The target is an adaptor protein ClpS core domain-containing protein from unclassified Lentisphaerota.

Target sequence: MAMPQPDSTHKTDTVTRKELNPICQVVLFNDEANSMEYVVLCLMQVFGHNLSIAAKIMYEAHHRGRAIAEVEDESPANHHLNQLHTHGLNACVERI

Starting minibinder sequence: RIVKSKKMLKNFYRAAEKADKLVEKETGKKPEIYEILFDEDVNMVIFEVNGDYYVYFFDDEILENDSFDENAEYYILSKEEVEKLIKENR

Predicted starting complex, target first:
């Protein structure tokens, strides 16, 4: 029985996207509304960074306008972005 | 620990910003922040300019009193030396 095959590119594309969890950067932007201490504490809580790492990220964001808070797969990156937004911090996720 | 270091963290950033500007003045170029070690044992900021690493240590007393000034000592290290320093203080 020779029949035209249904288009499976849609199915393949879906599986590829779900199985490829692209590497992303969580980017923190400069924050004029929140104290430096609050931002540092948020970074420690959200990412588990120690004080030194959180302090460096905050310093860089303050002086350069933005800093990389973490490099991780897209799923955890989006989760952490939502946590940063819940804390009132300005951030985004960028694919590398 | 954060309660004790809130004032010191604020003063650490004030000192680091002053050091940042001193490095920029000396080199003519805005430095990159290379590393911060800020814990119970060490208060240190490291800047990088053109492959040279400018290292500032801040004694707890300097941070508690917000007394950093332009006469503070600093070190210019190579990349190998600064990586050894970071590893020893991490």

All structures and binding outcomes described here are computed predictions, not measurements.

The Tyr34Lys mutant is expected to bind the target far less avidly than the reference, the best design so far and here the starting one. Binder Tyr34, in the first strand, makes a backbone hydrogen bond to target Lys56, whereas the variant has no reliable bound structure. Lysine could make the same bond, so the cause may be charge repulsion or loss of the ring's support for the strand.

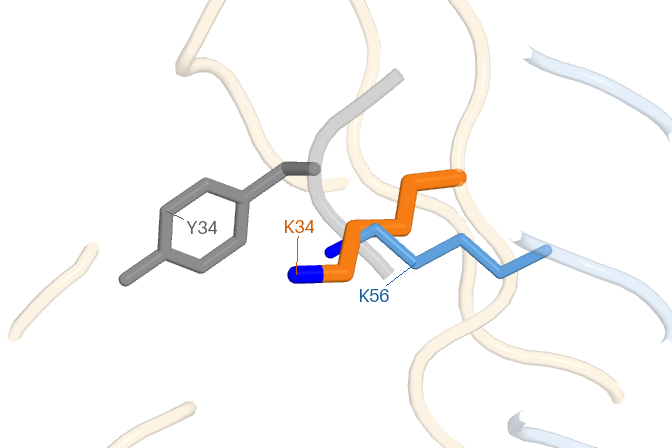
Tyr34Lys overlaid on the reference pose, with the old side chain gray, the new one orange and target Lys56 blue. In every panel, a dashed line is a polar contact in that particular model; a bond that most other predictions lack is treated as absent in the text.

For the Phe38Tyr variant, the predicted result is a loss of binding relative to the reference. Either ring, in the binder's first strand, rests against target Leu51, and the backbone hydrogen bond to target Ser52 persists. The contacts do not explain the loss, though a hydroxyl may be unwelcome beside a nonpolar surface.

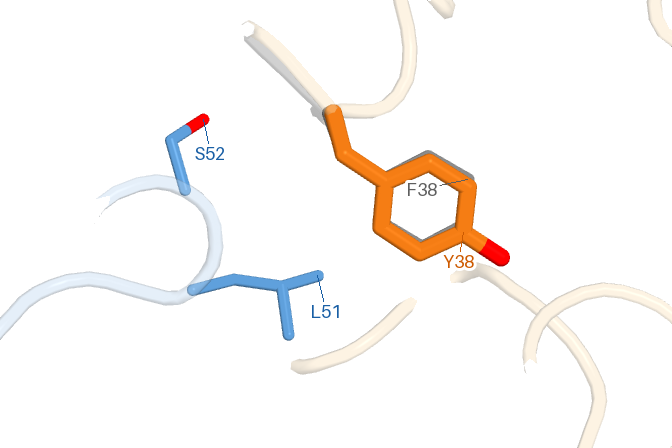
Phe38Tyr beside target Leu51 and Ser52.

With Ala16Tyr+Pro31Arg+Phe47Tyr, computed affinity is greatly diminished. In the reference, binder Ala16 (first helix) and Phe47 (second strand) both meet target Tyr59, while loop residue Pro31 hydrogen-bonds through its backbone to target Arg64. The variant cannot be placed with confidence. Crowding around Tyr59 and repulsion from Arg64 are both plausible, but the edits cannot be separated.

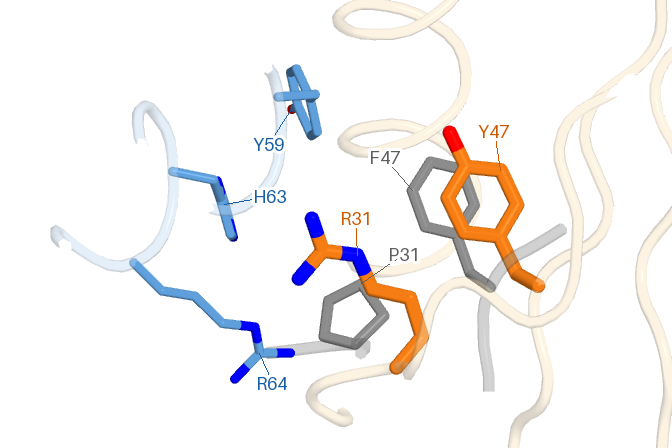
Pro31Arg and Phe47Tyr with target Tyr59, His63 and Arg64.

Bearing Glu17Asp, the binder is predicted to bind less strongly. Its helical Glu17 lies against target His63, and aspartate keeps that contact and adds a hydrogen bond. The pose shifts, however: binder Asp20 gains a salt bridge to target Arg64, while binder Glu32 and Glu35 lose theirs to target Arg64 and Lys56. Accommodating the shorter side chain may cost more than the new contacts return.

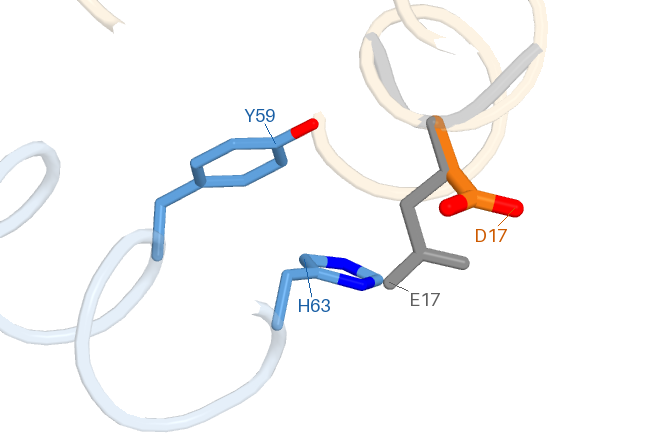
Glu17Asp near target Tyr59 and His63, with the earlier binder overlaid on the new pose.

In the Ala16Val variant, modelled recognition of the target is poorer than in the reference. Valine still touches target Tyr59, but binder Ile36 loses that ring, and binder Ile33 trades target Glu60 for Lys56. The branched side chain, also less suited to a helix, probably disturbs the neighbouring packing.

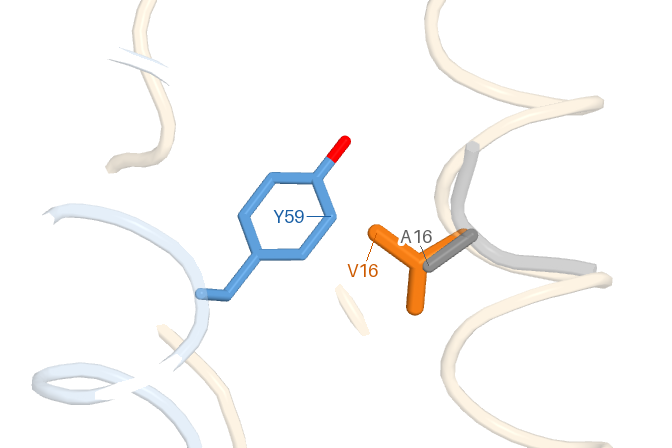
Ala16Val beside target Tyr59.

Consider Ile33Gln, which is predicted to worsen binding sharply. Binder Ile33 extends from the first strand onto target Tyr59 and Glu60, and with glutamine no dependable pose emerges. A polar amide is probably a poor substitute for hydrocarbon against the aromatic ring.

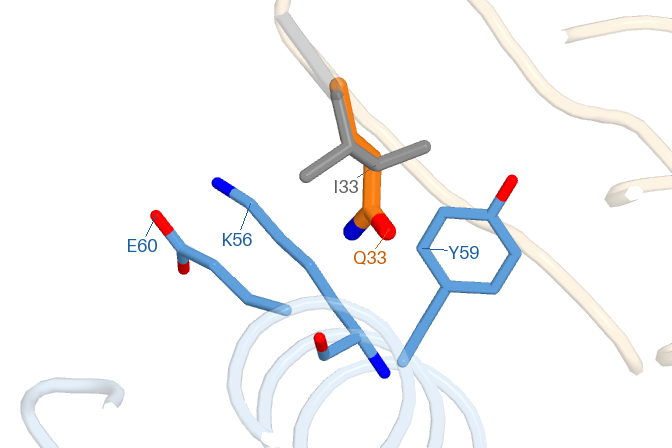
Ile33Gln overlaid on the reference pose, with target Lys56, Tyr59 and Glu60.

The Glu32Trp mutant is expected to bind much less avidly than the reference. Binder Glu32, in the first strand, forms a salt bridge with target Arg64, and the variant's placement is uncertain. In this background, the bulky neutral ring apparently fails to make up for the charge pair.

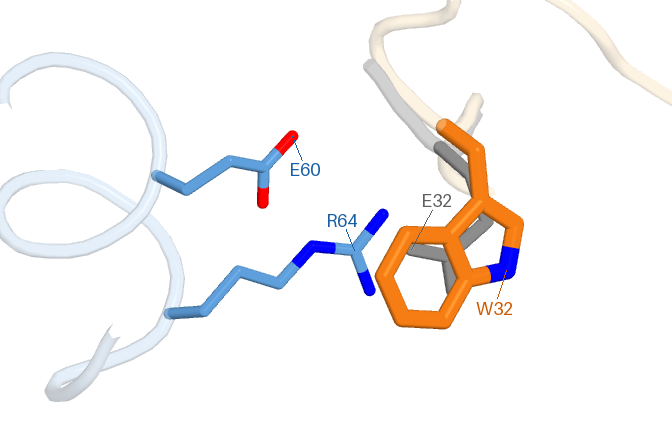
Glu32Trp with target Glu60 and Arg64.

For the Lys10Arg variant, the computed result is a gain in binding over the reference. Lys10, in the binder's first helix, only grazes target Met36 and Glu37, and arginine makes no persistent contact, so the contacts leave the gain unexplained. This variant becomes the reference.

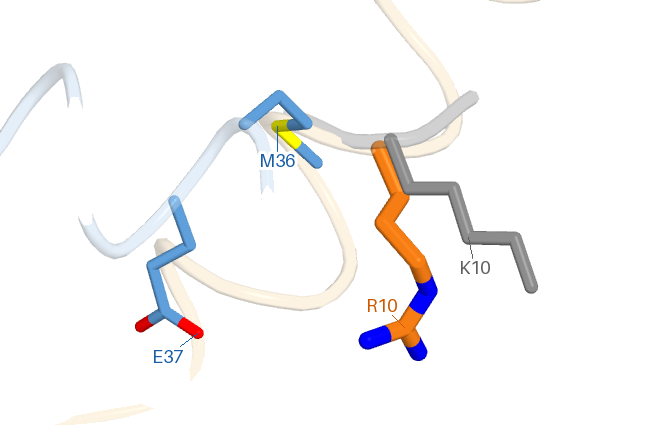
Lys10Arg near target Met36 and Glu37.

With Arg10Gly+Glu17Ser+Phe38Tyr, predicted affinity falls far below that of the reference. Beforehand, binder Arg10 has no stable partner, Glu17 hydrogen-bonds to target His63, and binder Phe38 engages target Leu51 and Ser52. Afterwards, no trustworthy complex is found. Phe38Tyr is unfavorable alone, and the other edits may compound it, as glycine can loosen a helix and serine has little reach.

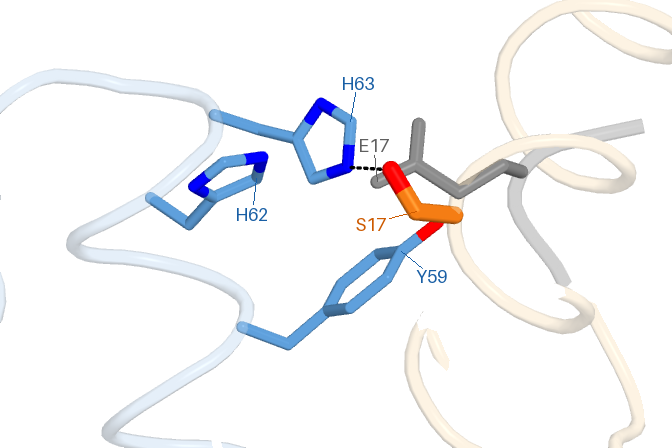
Glu17Ser with target Tyr59, His62 and His63.

Bearing Ile36Arg, the binder is modelled as binding far less strongly. Its first-strand Ile36 sits against target Ala55, Lys56 and Tyr59, and arginine leaves the pose unresolved. A long cation is probably ill suited to a largely nonpolar site bordered by lysine.

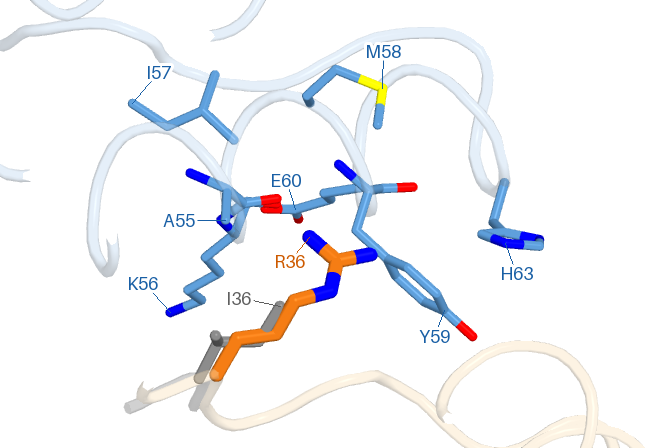
Ile36Arg overlaid on the reference pose, among target residues including Ala55, Lys56 and Tyr59.

In the Phe38Ser variant, predicted recognition is much poorer than in the reference. Binder Phe38 covers target Leu51 and makes a backbone hydrogen bond to target Ser52, but the variant has no convincing bound arrangement. Since serine retains the backbone groups, the missing ring is the likely cause.

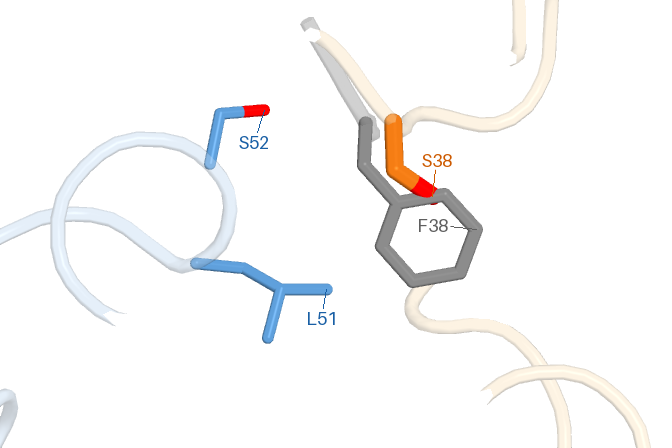
Phe38Ser beside target Leu51 and Ser52.

Consider Tyr13Leu+Ala16Val+Glu17Ala, which is expected to worsen binding greatly. Tyr13, in the binder's first helix, nestles among target Met36, Ala55, Met58 and Tyr59 and hydrogen-bonds to the Ala55 backbone. Leucine instead meets target Glu37 and Val40. Binder Val16 presses on target Tyr59, which binder Ile36 no longer reaches, and binder Ala17 lacks the hydrogen bond to target His63. The helix appears to sit differently, with no single edit demonstrably responsible.

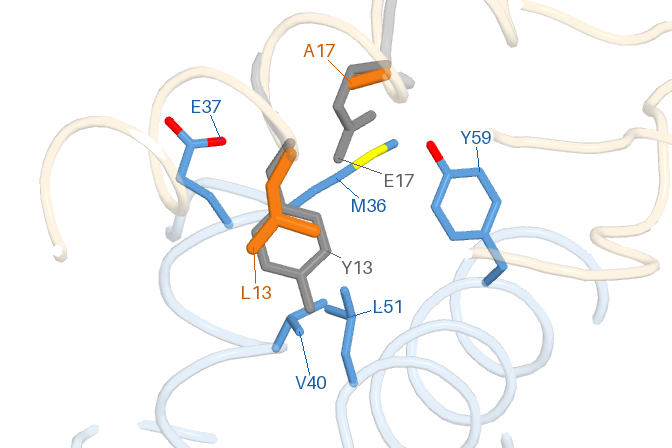
Tyr13Leu and Glu17Ala near target Met36, Glu37, Val40 and Tyr59, with the earlier binder overlaid on the new pose.

The Tyr13Phe mutant is predicted to bind more avidly than the reference. Phenylalanine gives up the hydrogen bond but keeps the packing with target Met36, Ala55, Met58 and Tyr59, and adds Val40. Binder Leu9 and Arg10 also gain contact with target Leu51 and Glu37, respectively. This mostly nonpolar pocket seems to prefer the ring without its hydroxyl. The edit joins Lys10Arg in the reference.

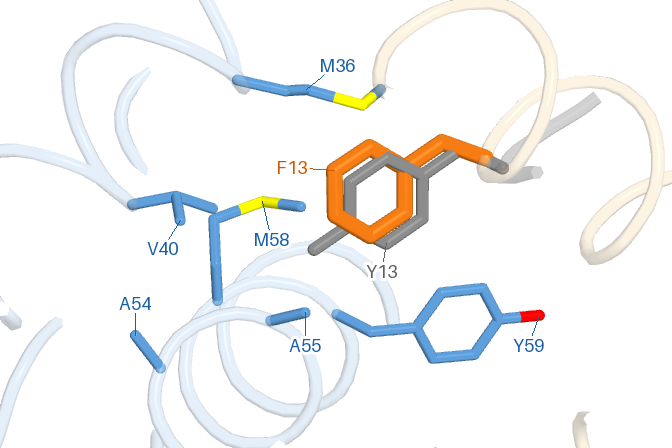
Tyr13Phe among target Met36, Val40, Ala55, Met58 and Tyr59.

For the Phe47Ala variant, the computed result is a large loss of binding. Binder Phe47 leans on target Tyr59, whereas alanine makes no lasting contact. Binder Ala16 and Glu17 gain backbone hydrogen bonds to Tyr59, but these apparently cannot replace the ring, which may also brace the binder's own fold.

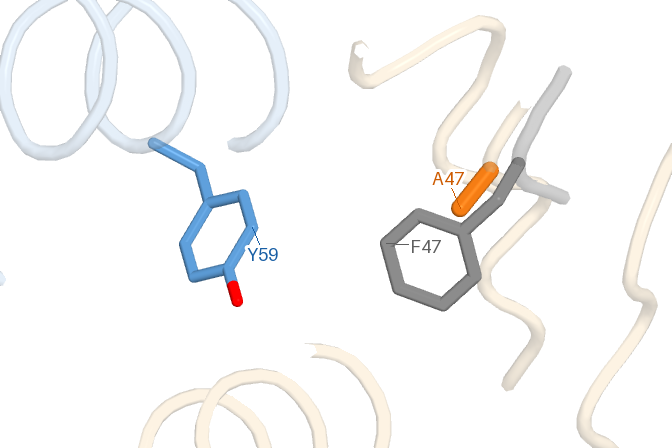
Phe47Ala beside target Tyr59.

With Leu37Ile, predicted affinity is roughly retained. Either side chain, in the binder's first strand, merely brushes target Ser52, so exchanging the isomers probably changes little at the interface. The edit is not carried forward.

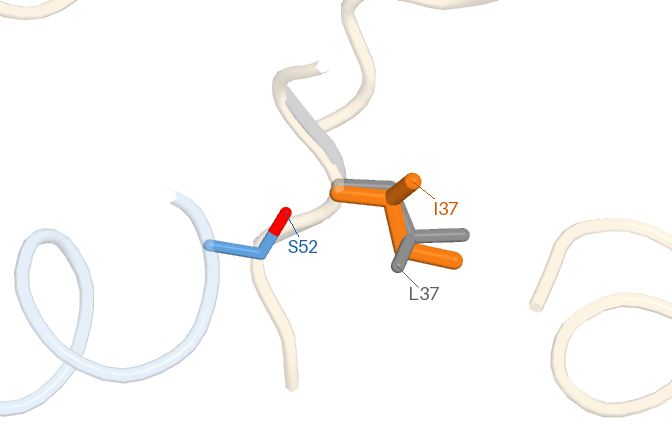
Leu37Ile near target Ser52.

Bearing Lys6Ile+Glu32Trp+Ile33Val, the binder is predicted to bind more strongly. In its first helix, Ile6 settles against target Glu37, which lysine only skims. Binder Trp32 replaces the salt bridge with packing on target Glu60 and Arg64, and binder Val33 keeps target Tyr59 and Glu60 while adding Lys56. The binder's loop residue Lys30 also engages target His63 and Arg64, although binder Arg10 leaves target Glu37. Glu32Trp alone is strongly unfavorable in the starting design, so its effect seems to depend on context, perhaps the smaller neighbour at position 33 or the edits already adopted. All three edits enter the reference, with none individually credited.

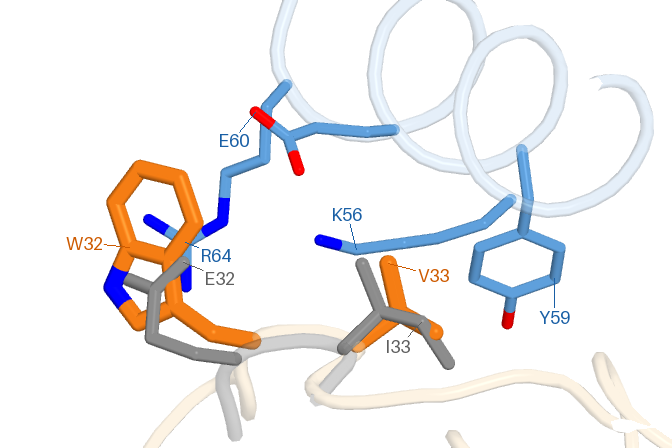
Ile33Val and Glu32Trp with target Lys56, Tyr59, Glu60 and Arg64.

In the Leu37Phe variant, modelled recognition is about equal to that of the reference. Like leucine, the larger ring hardly reaches target Ser52, again suggesting a peripheral position. The reference keeps Leu37.

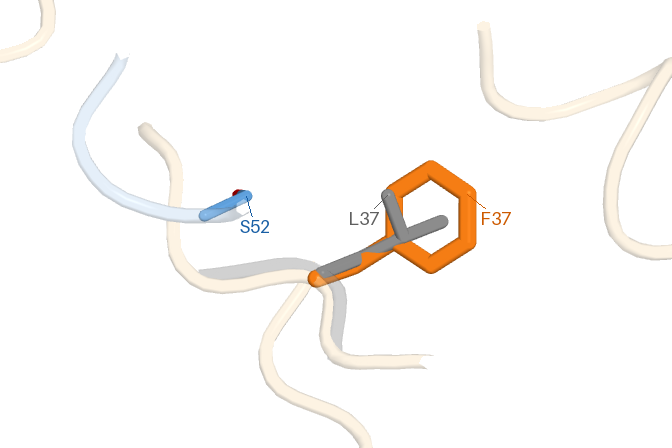
Leu37Phe near target Ser52.

Consider Ile36Arg in the updated reference, where it is predicted to worsen binding severely. Binder Ile36 still lies against target Ala55, Lys56 and Tyr59, and arginine again yields no credible pose. The intervening edits do not appear to make this site any more tolerant of a long, charged side chain.

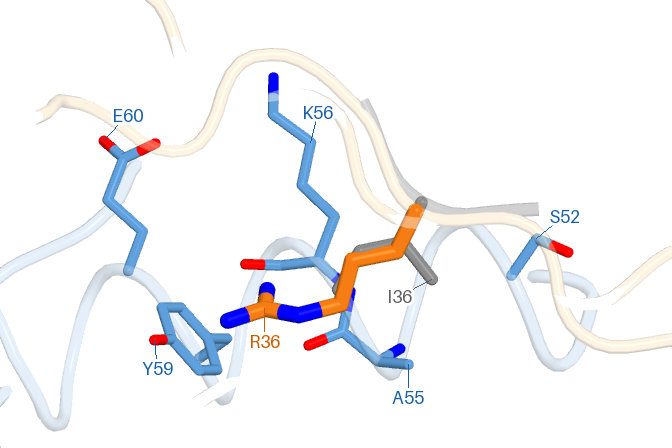
Ile36Arg overlaid on the reference pose, with target Ser52, Ala55, Lys56, Tyr59 and Glu60.

The Phe13Leu+Trp32Glu+Val33Leu mutant is expected to bind about as well as the reference. Binder Leu13 retains only target Met36 and Met58, binder Leu33 loses target Glu60, and binder Lys30 releases target His63 and Arg64. In return, binder Glu32 and Glu35 form salt bridges with target Arg64 and Lys56, and binder Arg10 and Glu17 reach target Glu37 and Met36. These changes may offset one another, and they suggest that leucine at position 13 is tolerable in some settings. The reference is unchanged.

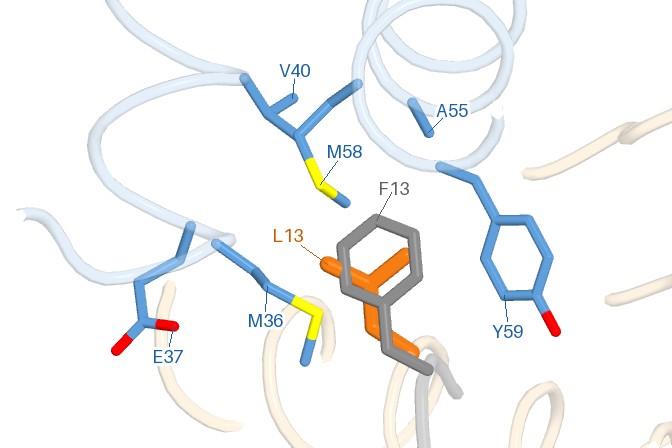
Phe13Leu among target Met36, Glu37, Val40, Ala55, Met58 and Tyr59.

The best design overall carries Lys6Ile+Lys10Arg+Tyr13Phe+Glu32Trp+Ile33Val. It is predicted to bind far better than the starting design, and its interface is modelled with confidence.

Final sequence: RIVKSIKMLRNFFRAAEKADKLVEKETGKKPWVYEILFDEDVNMVIFEVNGDYYVYFFDDEILENDSFDENAEYYILSKEEVEKLIKENR

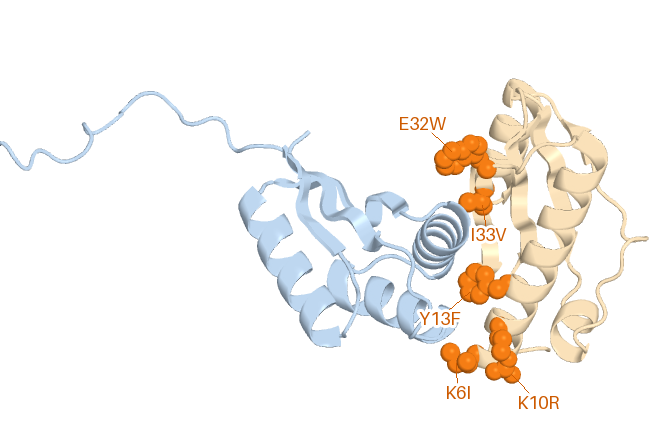
The whole final complex, with the target pale blue, the binder pale orange and side chains that differ from the start as orange spheres.

The predictions favor a binder that surrounds target Tyr59 with well-fitted nonpolar side chains: isoleucine at binder position 36, phenylalanine at 47 and an aliphatic residue at 33, with a small alanine nearby at 16. Phenylalanine is preferred to tyrosine at binder position 13, in the pocket lined by target Met36, Val40, Ala55 and Met58, and also at binder position 38, over target Leu51. Binder Ile6 and Leu9 extend the packing to target Glu37.

Polar contacts complete the modelled interface, with binder Glu17 hydrogen-bonding to target His63, binder Asp20 to target Tyr59, and the backbone of binder Lys30 and Pro31 to target Arg64. Binder position 32 can meet that arginine with glutamate or, in a suitable background, tryptophan. Arginine is favored over lysine at binder position 10 for no evident structural reason, while position 37 accepts each hydrophobic residue tried.

In the binder, the predictions disfavor lysine at 34, arginine at 36, glutamine at 33, removal of the rings at 38 or 47, added bulk at 16 and a shorter side chain at 17. An extra hydrogen bond is no guarantee of better predicted binding, and an edit that is unfavorable alone can still belong to a favorable combination.